Scientist: A tryptophan on a helix marks this site on the target, a BFN domain-containing protein from Loigolactobacillus. The binder is a nanobody, and both chains are numbered sequentially, without an antibody scheme.

Target: MKQIAGTIMLFDDNGEPNFLVTEKADRYHLLLTTQEAHKTPLASILGMLKWQLGVDVTMLRLSELSNVIIRGNDVSLFVFKWGTLTPQQLADNIEKLRQAGYTFERPKKLRGLLAEIDMSGVPHFD

Starting nanobody: QVQLVESVGGLVQPGDSLRLSCAASGPTFSKKVMAWFRQVPGKEREFVSHILGGGITYYADSVEGRFTISRDSAKRTVYLQMNTLAPEDTAAYYCAAAEPGVPNIAKPESWDSWGQGTLVTVSS

Co-folded model of the target and the binder:
């Protein structure tokens, strides 16, 4: 059973990427789901963004897809960016996400989460 | 902490409808994410549906189009309307609640509070 993770990358005023995460039990998490039998991995994670978080997915563009290992699990990680949004559209999306419990955080605050992600996708020589 | 109590389930025939309710006590009901899960004996709990505080709903593929989740903030209650029931819908149904920001809705451990469950049996 393959897990699927999704996030949105948003550049702040300093040009630093911020990532969409949620905090639960003092740990940051990515949005996770599993592939439904009748959906591609992409359709599955876009569905979660739309229906669990209320995101207008027609405005999202896939920026990166990586196979990673998170806590020993094989995960497809989808990184999205918004296309062109007006400042009001952006503010509205951020507020909807905040109401759903999701915020954009800098990598500096995400060191614990990032340390759990193995980006190689290649065999480890432990 | 929030306490959750499901209505009495029932025994029904294939094609019948049944409505479950879940009464919630405790603070901040209007902000919580509410969900229904179900469990066949010997299996893990399976996600059925959830509803956000703002009213956005989501359904497992197996029930979409047949089941409807709703909430009534004044009554502090979440409902599951189950239509076109089939024998495969036979299970113990559980109400669940969480603070916003559920990382993986399909995982029972992502949910903070649970009801005791109520049995729904659809005759074969």
């Amino acid at each position: 059973m393959k897990q699927i993770a999704g996030t949105i990358m948003l550049f702040d005023d300093n040009g630093e990427p911020n990532f969409l995460v949620t905090e639960k039990a003092d740990r940051y998490h990515l949005l996770l789901t599993t592939q439904e039998a009748h959906k591609t991995p992409l359709a599955s994670i876009l569905g979660m963004l739309k229906w669990q978080l209320g995101v207008d997915v027609t405005m999202l563009r896939l920026s990166e897809l990586s196979n990673v290992i998170i806590r020993g699990n094989d995960v497809s990680l989808f990184v999205f960016k918004w296309g062109t949004l007006t400042p009001q559209q952006l503010a509205d999306n951020i507020e909807k996400l905040r109401q759903a419990g999701y915020t954009f955080e800098r990598p500096k605050k995400l060191r614990g989460l990032l340390a759990e992600i193995d980006m190689s996708g290649v065999p480890h020589f432990d | 902490q929030v306490q959750l109590v499901e209505s009495v389930g029932g025994l029904v025939q294939p094609g019948d409808s049944l409505r479950l309710s879940c009464a919630a006590s405790g603070p901040t009901f209007s902000k919580k994410v509410m969900a229904w899960f179900r469990q066949v004996p010997g299996k893990e709990r399976e996600f059925v549906s959830h509803i956000l505080g703002g009213g956005i709903t989501y359904y497992a593929d197996s029930v979409e189009g047949r089941f409807t989740i709703s909430r009534d903030s004044a009554k502090r209650t979440v409902y599951l309307q189950m239509n076109t029931l089939a024998p495969e819908d036979t299970a113990a149904y559980y109400c669940a609640a969480a603070e916003p920001g559920v990382p993986n809705i399909a995982k029972p451990e992502s949910w903070d509070s649970w009801g005791q469950g109520t049995l729904v049996t659809v005759s074969s």

Colleague: That is target Trp51, which meets the nanobody's CDR2 loop, while CDR3 reaches target strand residues including Thr22, Lys24 and Leu32. Every structure and outcome we discuss is a computed prediction rather than a measurement.

Scientist: The first candidate is Leu52Phe + Ile56Phe, in CDR2, where the old side chains rest against target Gln52 and Trp51 respectively. What happens to binding?

Colleague: The pair is predicted to impair it greatly, and no reliable pose emerges. Two rigid rings may crowd the helix, though neither swap is tested alone.

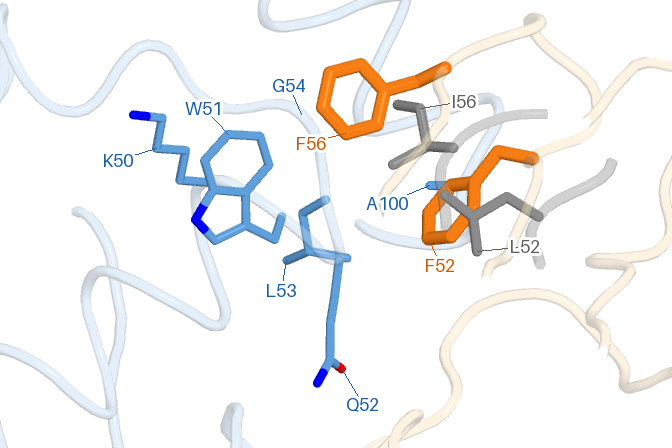
Leu52Phe + Ile56Phe near target Trp51 and Gln52, with old side chains gray, new ones orange and target residues blue. Throughout, dashed lines are the polar contacts of just the one model drawn; the text goes by what most predictions agree on, which may be fewer bonds.

Scientist: In CDR3, the Gly101 backbone hydrogen-bonds to target Thr22 and Ala100, and the Val102 backbone to target Gln52 and Tyr102. Would Gly101Lys + Val102Ile be preferred?

Colleague: No, the starting design is predicted to bind far better. The candidate has no convincing placement, perhaps because larger side chains keep this backbone from approaching closely.

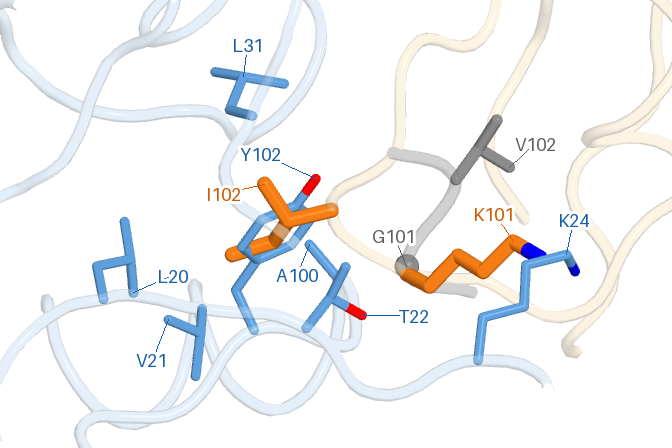
Gly101Lys + Val102Ile laid onto the earlier pose, near target Thr22, Ala100 and Tyr102.

Scientist: Lys31 in CDR1 has no steady target contact, while binder Leu52 leans on target Gln52. How would you label Lys31Leu + Leu52Asn?

Colleague: Beneficial in the prediction, so this becomes the current lead. Leu31 makes no steady contact either, and Asn52 only grazes target Gln52. A small amide may suit that polar neighbour, but the contacts don't explain the gain or assign it to either swap.

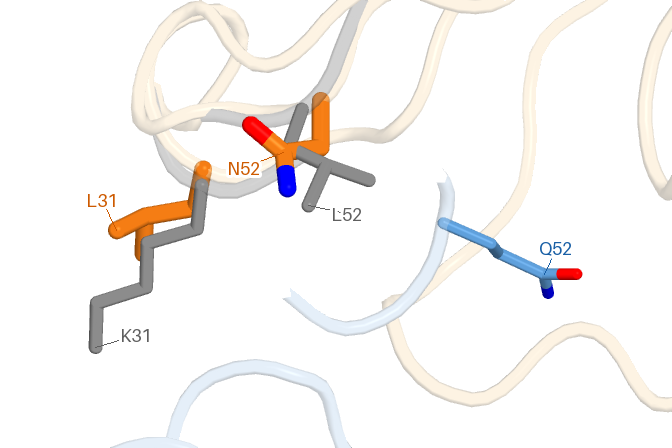
Lys31Leu + Leu52Asn, shown with target Gln52.

Scientist: Lys107 in CDR3 just brushes target Gln3. Does Lys107Met enhance affinity?

Colleague: No, predicted affinity is comparable, and the lead stays. Methionine finds no steady partner, and binder Asp61 loses a salt bridge to target Lys39, apparently at little cost.

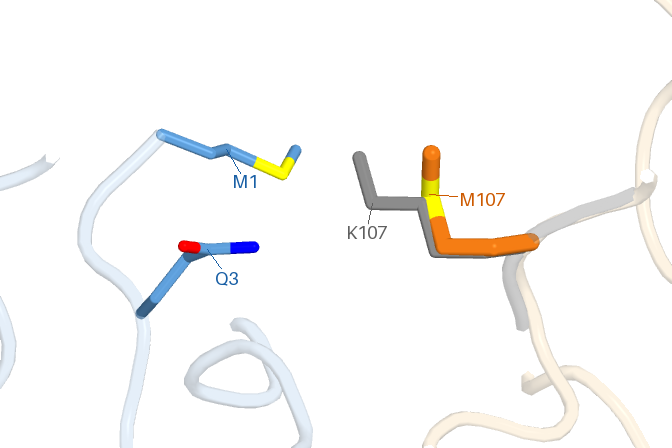
Lys107Met with target Met1 and Gln3.

Scientist: Pro103 in CDR3 nestles against target Thr22, Lys24 and His29, with a backbone-to-backbone hydrogen bond to target Leu32. How does Pro103Asp affect the favourability of binding?

Colleague: It goes down in the model. The pose shifts, aspartate only skims target Leu32, Thr33 and Thr34, and binder Tyr58 leaves target Met48. New contacts elsewhere seemingly can't replace the fit of proline's ring.

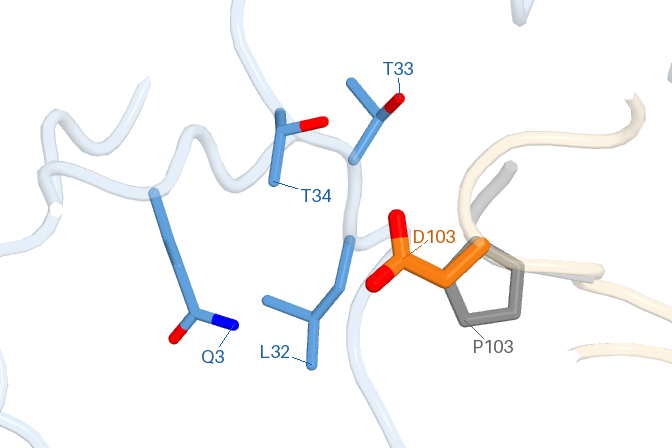
Pro103Asp near target Leu32, Thr33 and Thr34, with the old binder laid onto the new pose.

Scientist: And Pro103Lys, replacing that same ring with a positive side chain?

Colleague: It severely impairs predicted binding, leaving no dependable pose. Both charges fare badly, suggesting that proline's compact shape and rigidity matter.

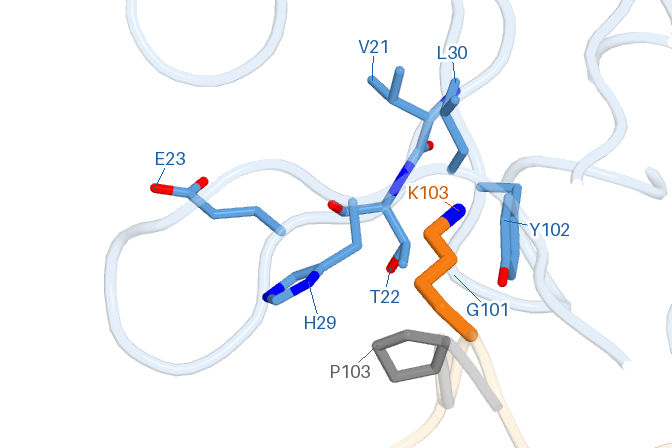
Pro103Lys laid onto the earlier pose, near target Thr22 and His29.

Scientist: Pro100 in CDR3 sits against target Ala100. Would Pro100Gln be preferred over the current lead?

Colleague: No, the lead is expected to bind far better. Glutamine may disturb the loop's shape, but without a credible pose the cause is uncertain.

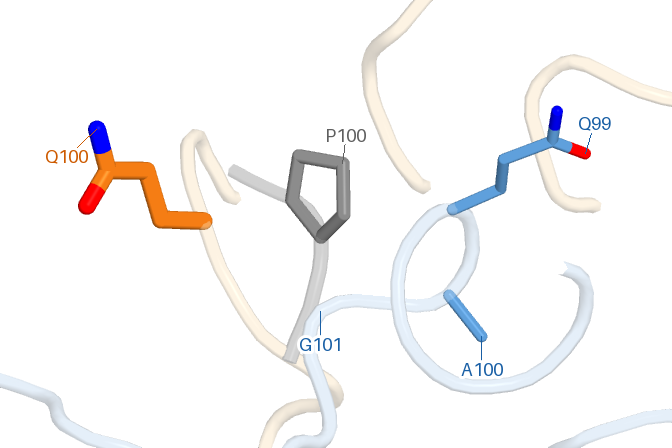
Pro100Gln laid onto the earlier pose, near target Gln99, Ala100 and Gly101.

Scientist: Ser110 in CDR3 hydrogen-bonds through its backbone to target Lys24. Is Ser110Tyr beneficial, detrimental or neutral?

Colleague: Beneficial, by prediction, and it joins the current lead. The backbone bond survives and tyrosine lies against target His29. That added aromatic surface probably helps, although binder Asp61 loses its salt bridge to target Lys39.

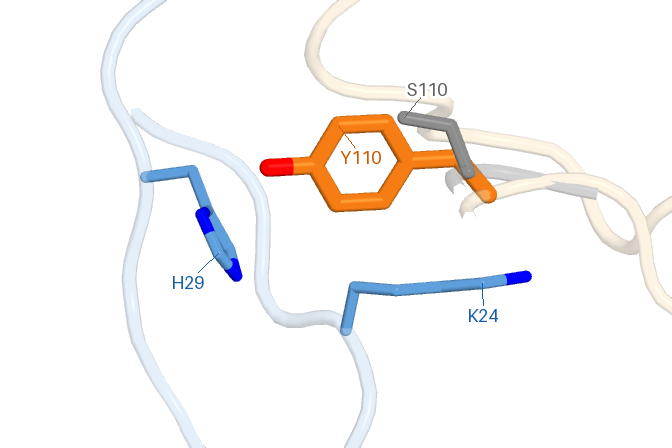
Ser110Tyr with target Lys24 and His29.

Scientist: Binder Ile56 contacts target Trp51, and Ala106 in CDR3 has no steady partner. Does Ile56Tyr + Ala106Lys enhance affinity?

Colleague: No, modelled affinity is diminished. Tyr56 meets target Trp51 and Gly54 and hydrogen-bonds to the target Lys50 backbone, while Lys106 holds nothing steadily. The pose shifts, and binder Tyr58 loses target Glu36 and Met48, which may outweigh the new CDR2 contacts.

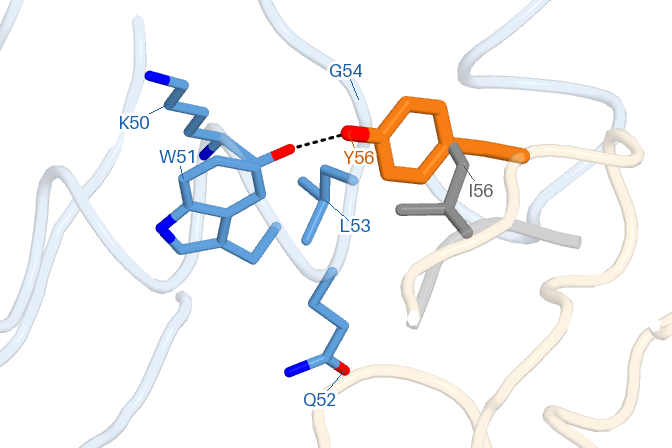
Ile56Tyr with target Lys50, Trp51 and Gly54.

Scientist: With Tyr110 in the lead, binder Pro103 still sits against target Thr22, Lys24 and His29. How does Pro103Lys affect binding favourability here?

Colleague: It drops steeply in the prediction, again without a trustworthy pose. The tyrosine apparently can't compensate for losing proline.

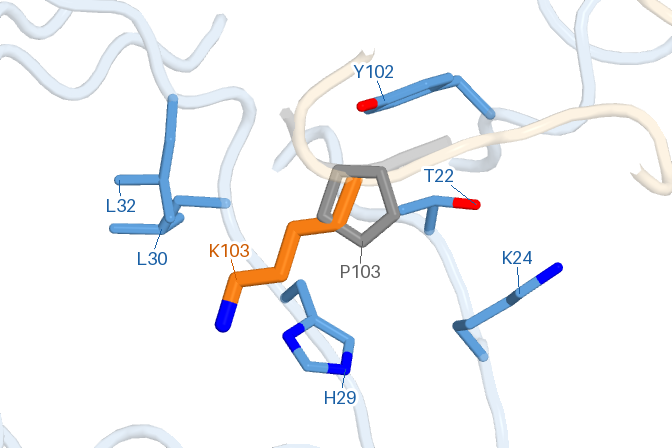
Pro103Lys laid onto the earlier pose, near target Thr22, Lys24 and His29.

Scientist: In CDR2, Thr57 grazes target Trp51, while Tyr58 lies against target Met48 and Trp51 and hydrogen-bonds to target Glu36. What does Thr57Ile + Tyr58Asn do?

Colleague: It impairs computed binding. Ile57 remains peripheral, and Asn58 keeps only target Trp51. Asparagine is probably too short to span tyrosine's partners, though the two swaps aren't separated.

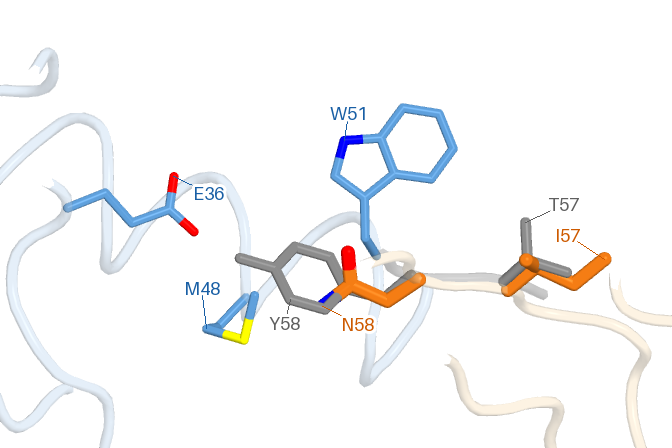
Thr57Ile + Tyr58Asn with target Glu36, Met48 and Trp51.

Scientist: Would Pro103Asp be preferred on this lead, replacing the ring beside target Thr22, Lys24 and His29?

Colleague: No, the lead is predicted to bind far better. This time aspartate yields no reliable pose. Tucking a carboxylate into proline's place would likely strip away water without adequate compensation.

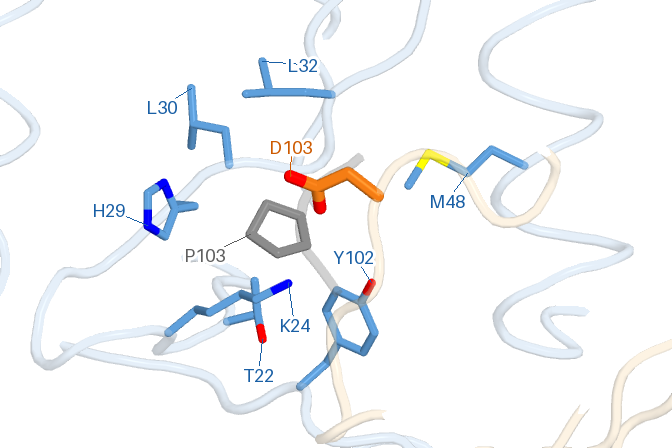
Pro103Asp with target Thr22, Lys24, His29 and Leu32.

Scientist: Which label fits Pro100His, at the proline touching target Ala100?

Colleague: Neutral in the model, so proline stays. Histidine contacts target Glu23 instead. Binder Gly101 loses its bond to target Ala100, while binder Asn52 gains contact there. These and other exchanges may cancel, but they don't explain why glutamine fares so much worse.

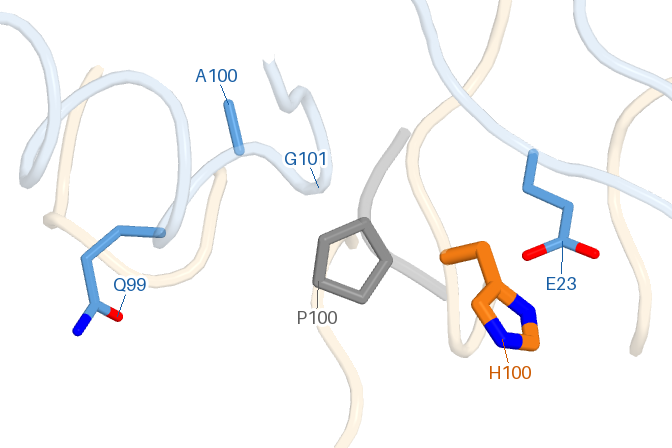
Pro100His with target Glu23 and Ala100.

Scientist: Binder Val102 holds target Gln52 and Tyr102 through backbone hydrogen bonds. Does Val102Gln enhance affinity?

Colleague: No, predicted affinity is greatly diminished. Both bonds persist, though binder Tyr110 loses its backbone bond to target Lys24. That hardly explains so large a drop; perhaps the branched, nonpolar valine helps shape the loop.

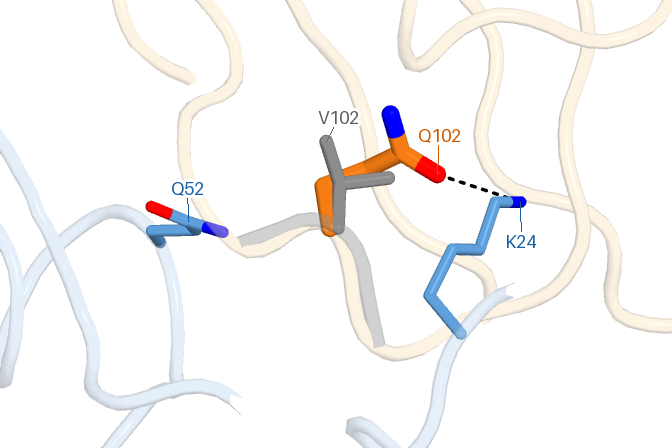
Val102Gln with target Lys24 and Gln52.

Scientist: Binder Ile56 still rests on target Trp51, while binder Ala106 and Lys107 lack steady contacts. How does Ile56Tyr + Ala106Lys + Lys107Leu affect binding favourability?

Colleague: It goes up in the prediction, and all three enter the current lead. Tyr56 meets target Gly54 and hydrogen-bonds to target Lys96, while Lys106 bonds to target Thr33 and the Thr34 backbone. Only Lys107Leu distinguishes this from the earlier losing pair, yet leucine has no steady target contact. Removing an adjacent positive charge may let Lys106 settle.

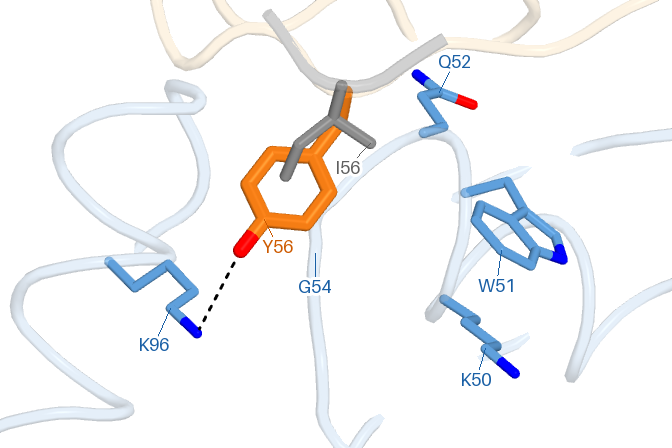
Ile56Tyr with target Trp51, Gly54 and Lys96.

Scientist: Ile105 in CDR3 presses against target Met48 and Gln52. Briefly, Ile105Thr and binding?

Colleague: It is predicted to impair it. Threonine keeps target Gln52 but loses Met48, whose greasy side chain probably needs a larger nonpolar partner.

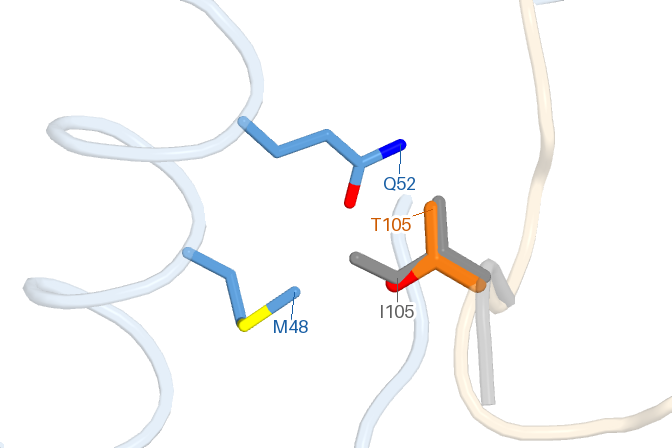
Ile105Thr with target Met48 and Gln52.

Scientist: Binder Tyr56 engages target Gly54 and Lys96, binder Thr57 brushes target Trp51, and binder Pro100 touches target Ala100. Would Tyr56Gln + Thr57Leu + Pro100Gly be preferred?

Colleague: No, the lead has better predicted binding. Gln56 lies along target Gln52, Leu53 and Gly54 without the Lys96 bond, Leu57 stays marginal, and Gly100 only skims target Gly101. Bonds to the target Ala100 and Thr34 backbones also disappear. Glycine may loosen CDR3, but no single swap can be blamed.

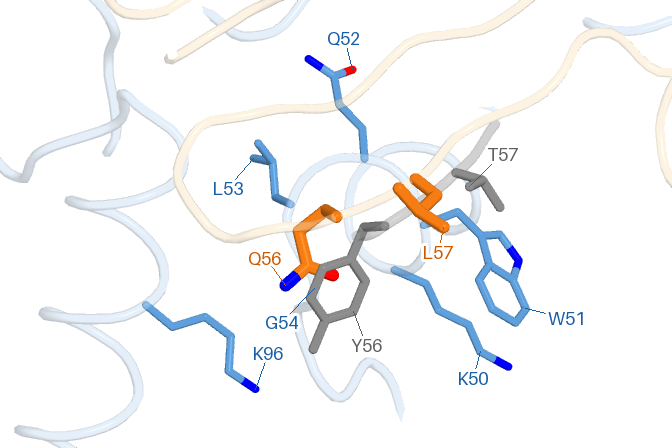
Tyr56Gln + Thr57Leu with target Trp51, Gly54 and Lys96.

Scientist: Which design is best overall?

Colleague: The one carrying Lys31Leu + Leu52Asn + Ile56Tyr + Ala106Lys + Lys107Leu + Ser110Tyr. It is predicted to bind far better than the start, with a confidently modelled interface.

Final nanobody: QVQLVESVGGLVQPGDSLRLSCAASGPTFSLKVMAWFRQVPGKEREFVSHINGGGYTYYADSVEGRFTISRDSAKRTVYLQMNTLAPEDTAAYYCAAAEPGVPNIKLPEYWDSWGQGTLVTVSS

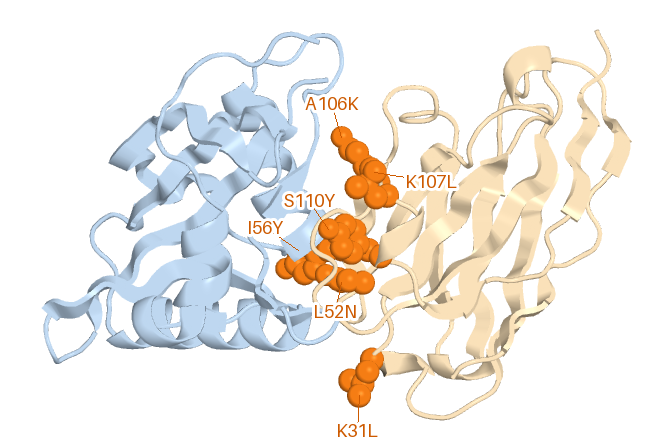
The whole final complex, with the target pale blue, the binder pale orange and side chains changed from the start as orange spheres.

Scientist: So what does this target want from a binder?

Colleague: The predictions favor a compact CDR3 stretch of Gly101, Val102 and Pro103, whose backbone bonds to the target. They favor substantial nonpolar surface against target Met48, supplied by binder Ile105 and Tyr58, with the latter also reaching target Trp51 and Glu36.

Around that core, they favor binder Asn52 alongside Leu31, and Tyr110, although its contact with target His29 doesn't persist in the final model. Binder Tyr56 and Lys106 add hydrogen bonds, but help only when Leu107 accompanies them among these candidates.

On the binder, they argue against charge at 103, glutamine at 100 or 102, threonine at 105 and paired phenylalanines at 52 and 56, and against new contacts that pull Tyr58 away from its partners.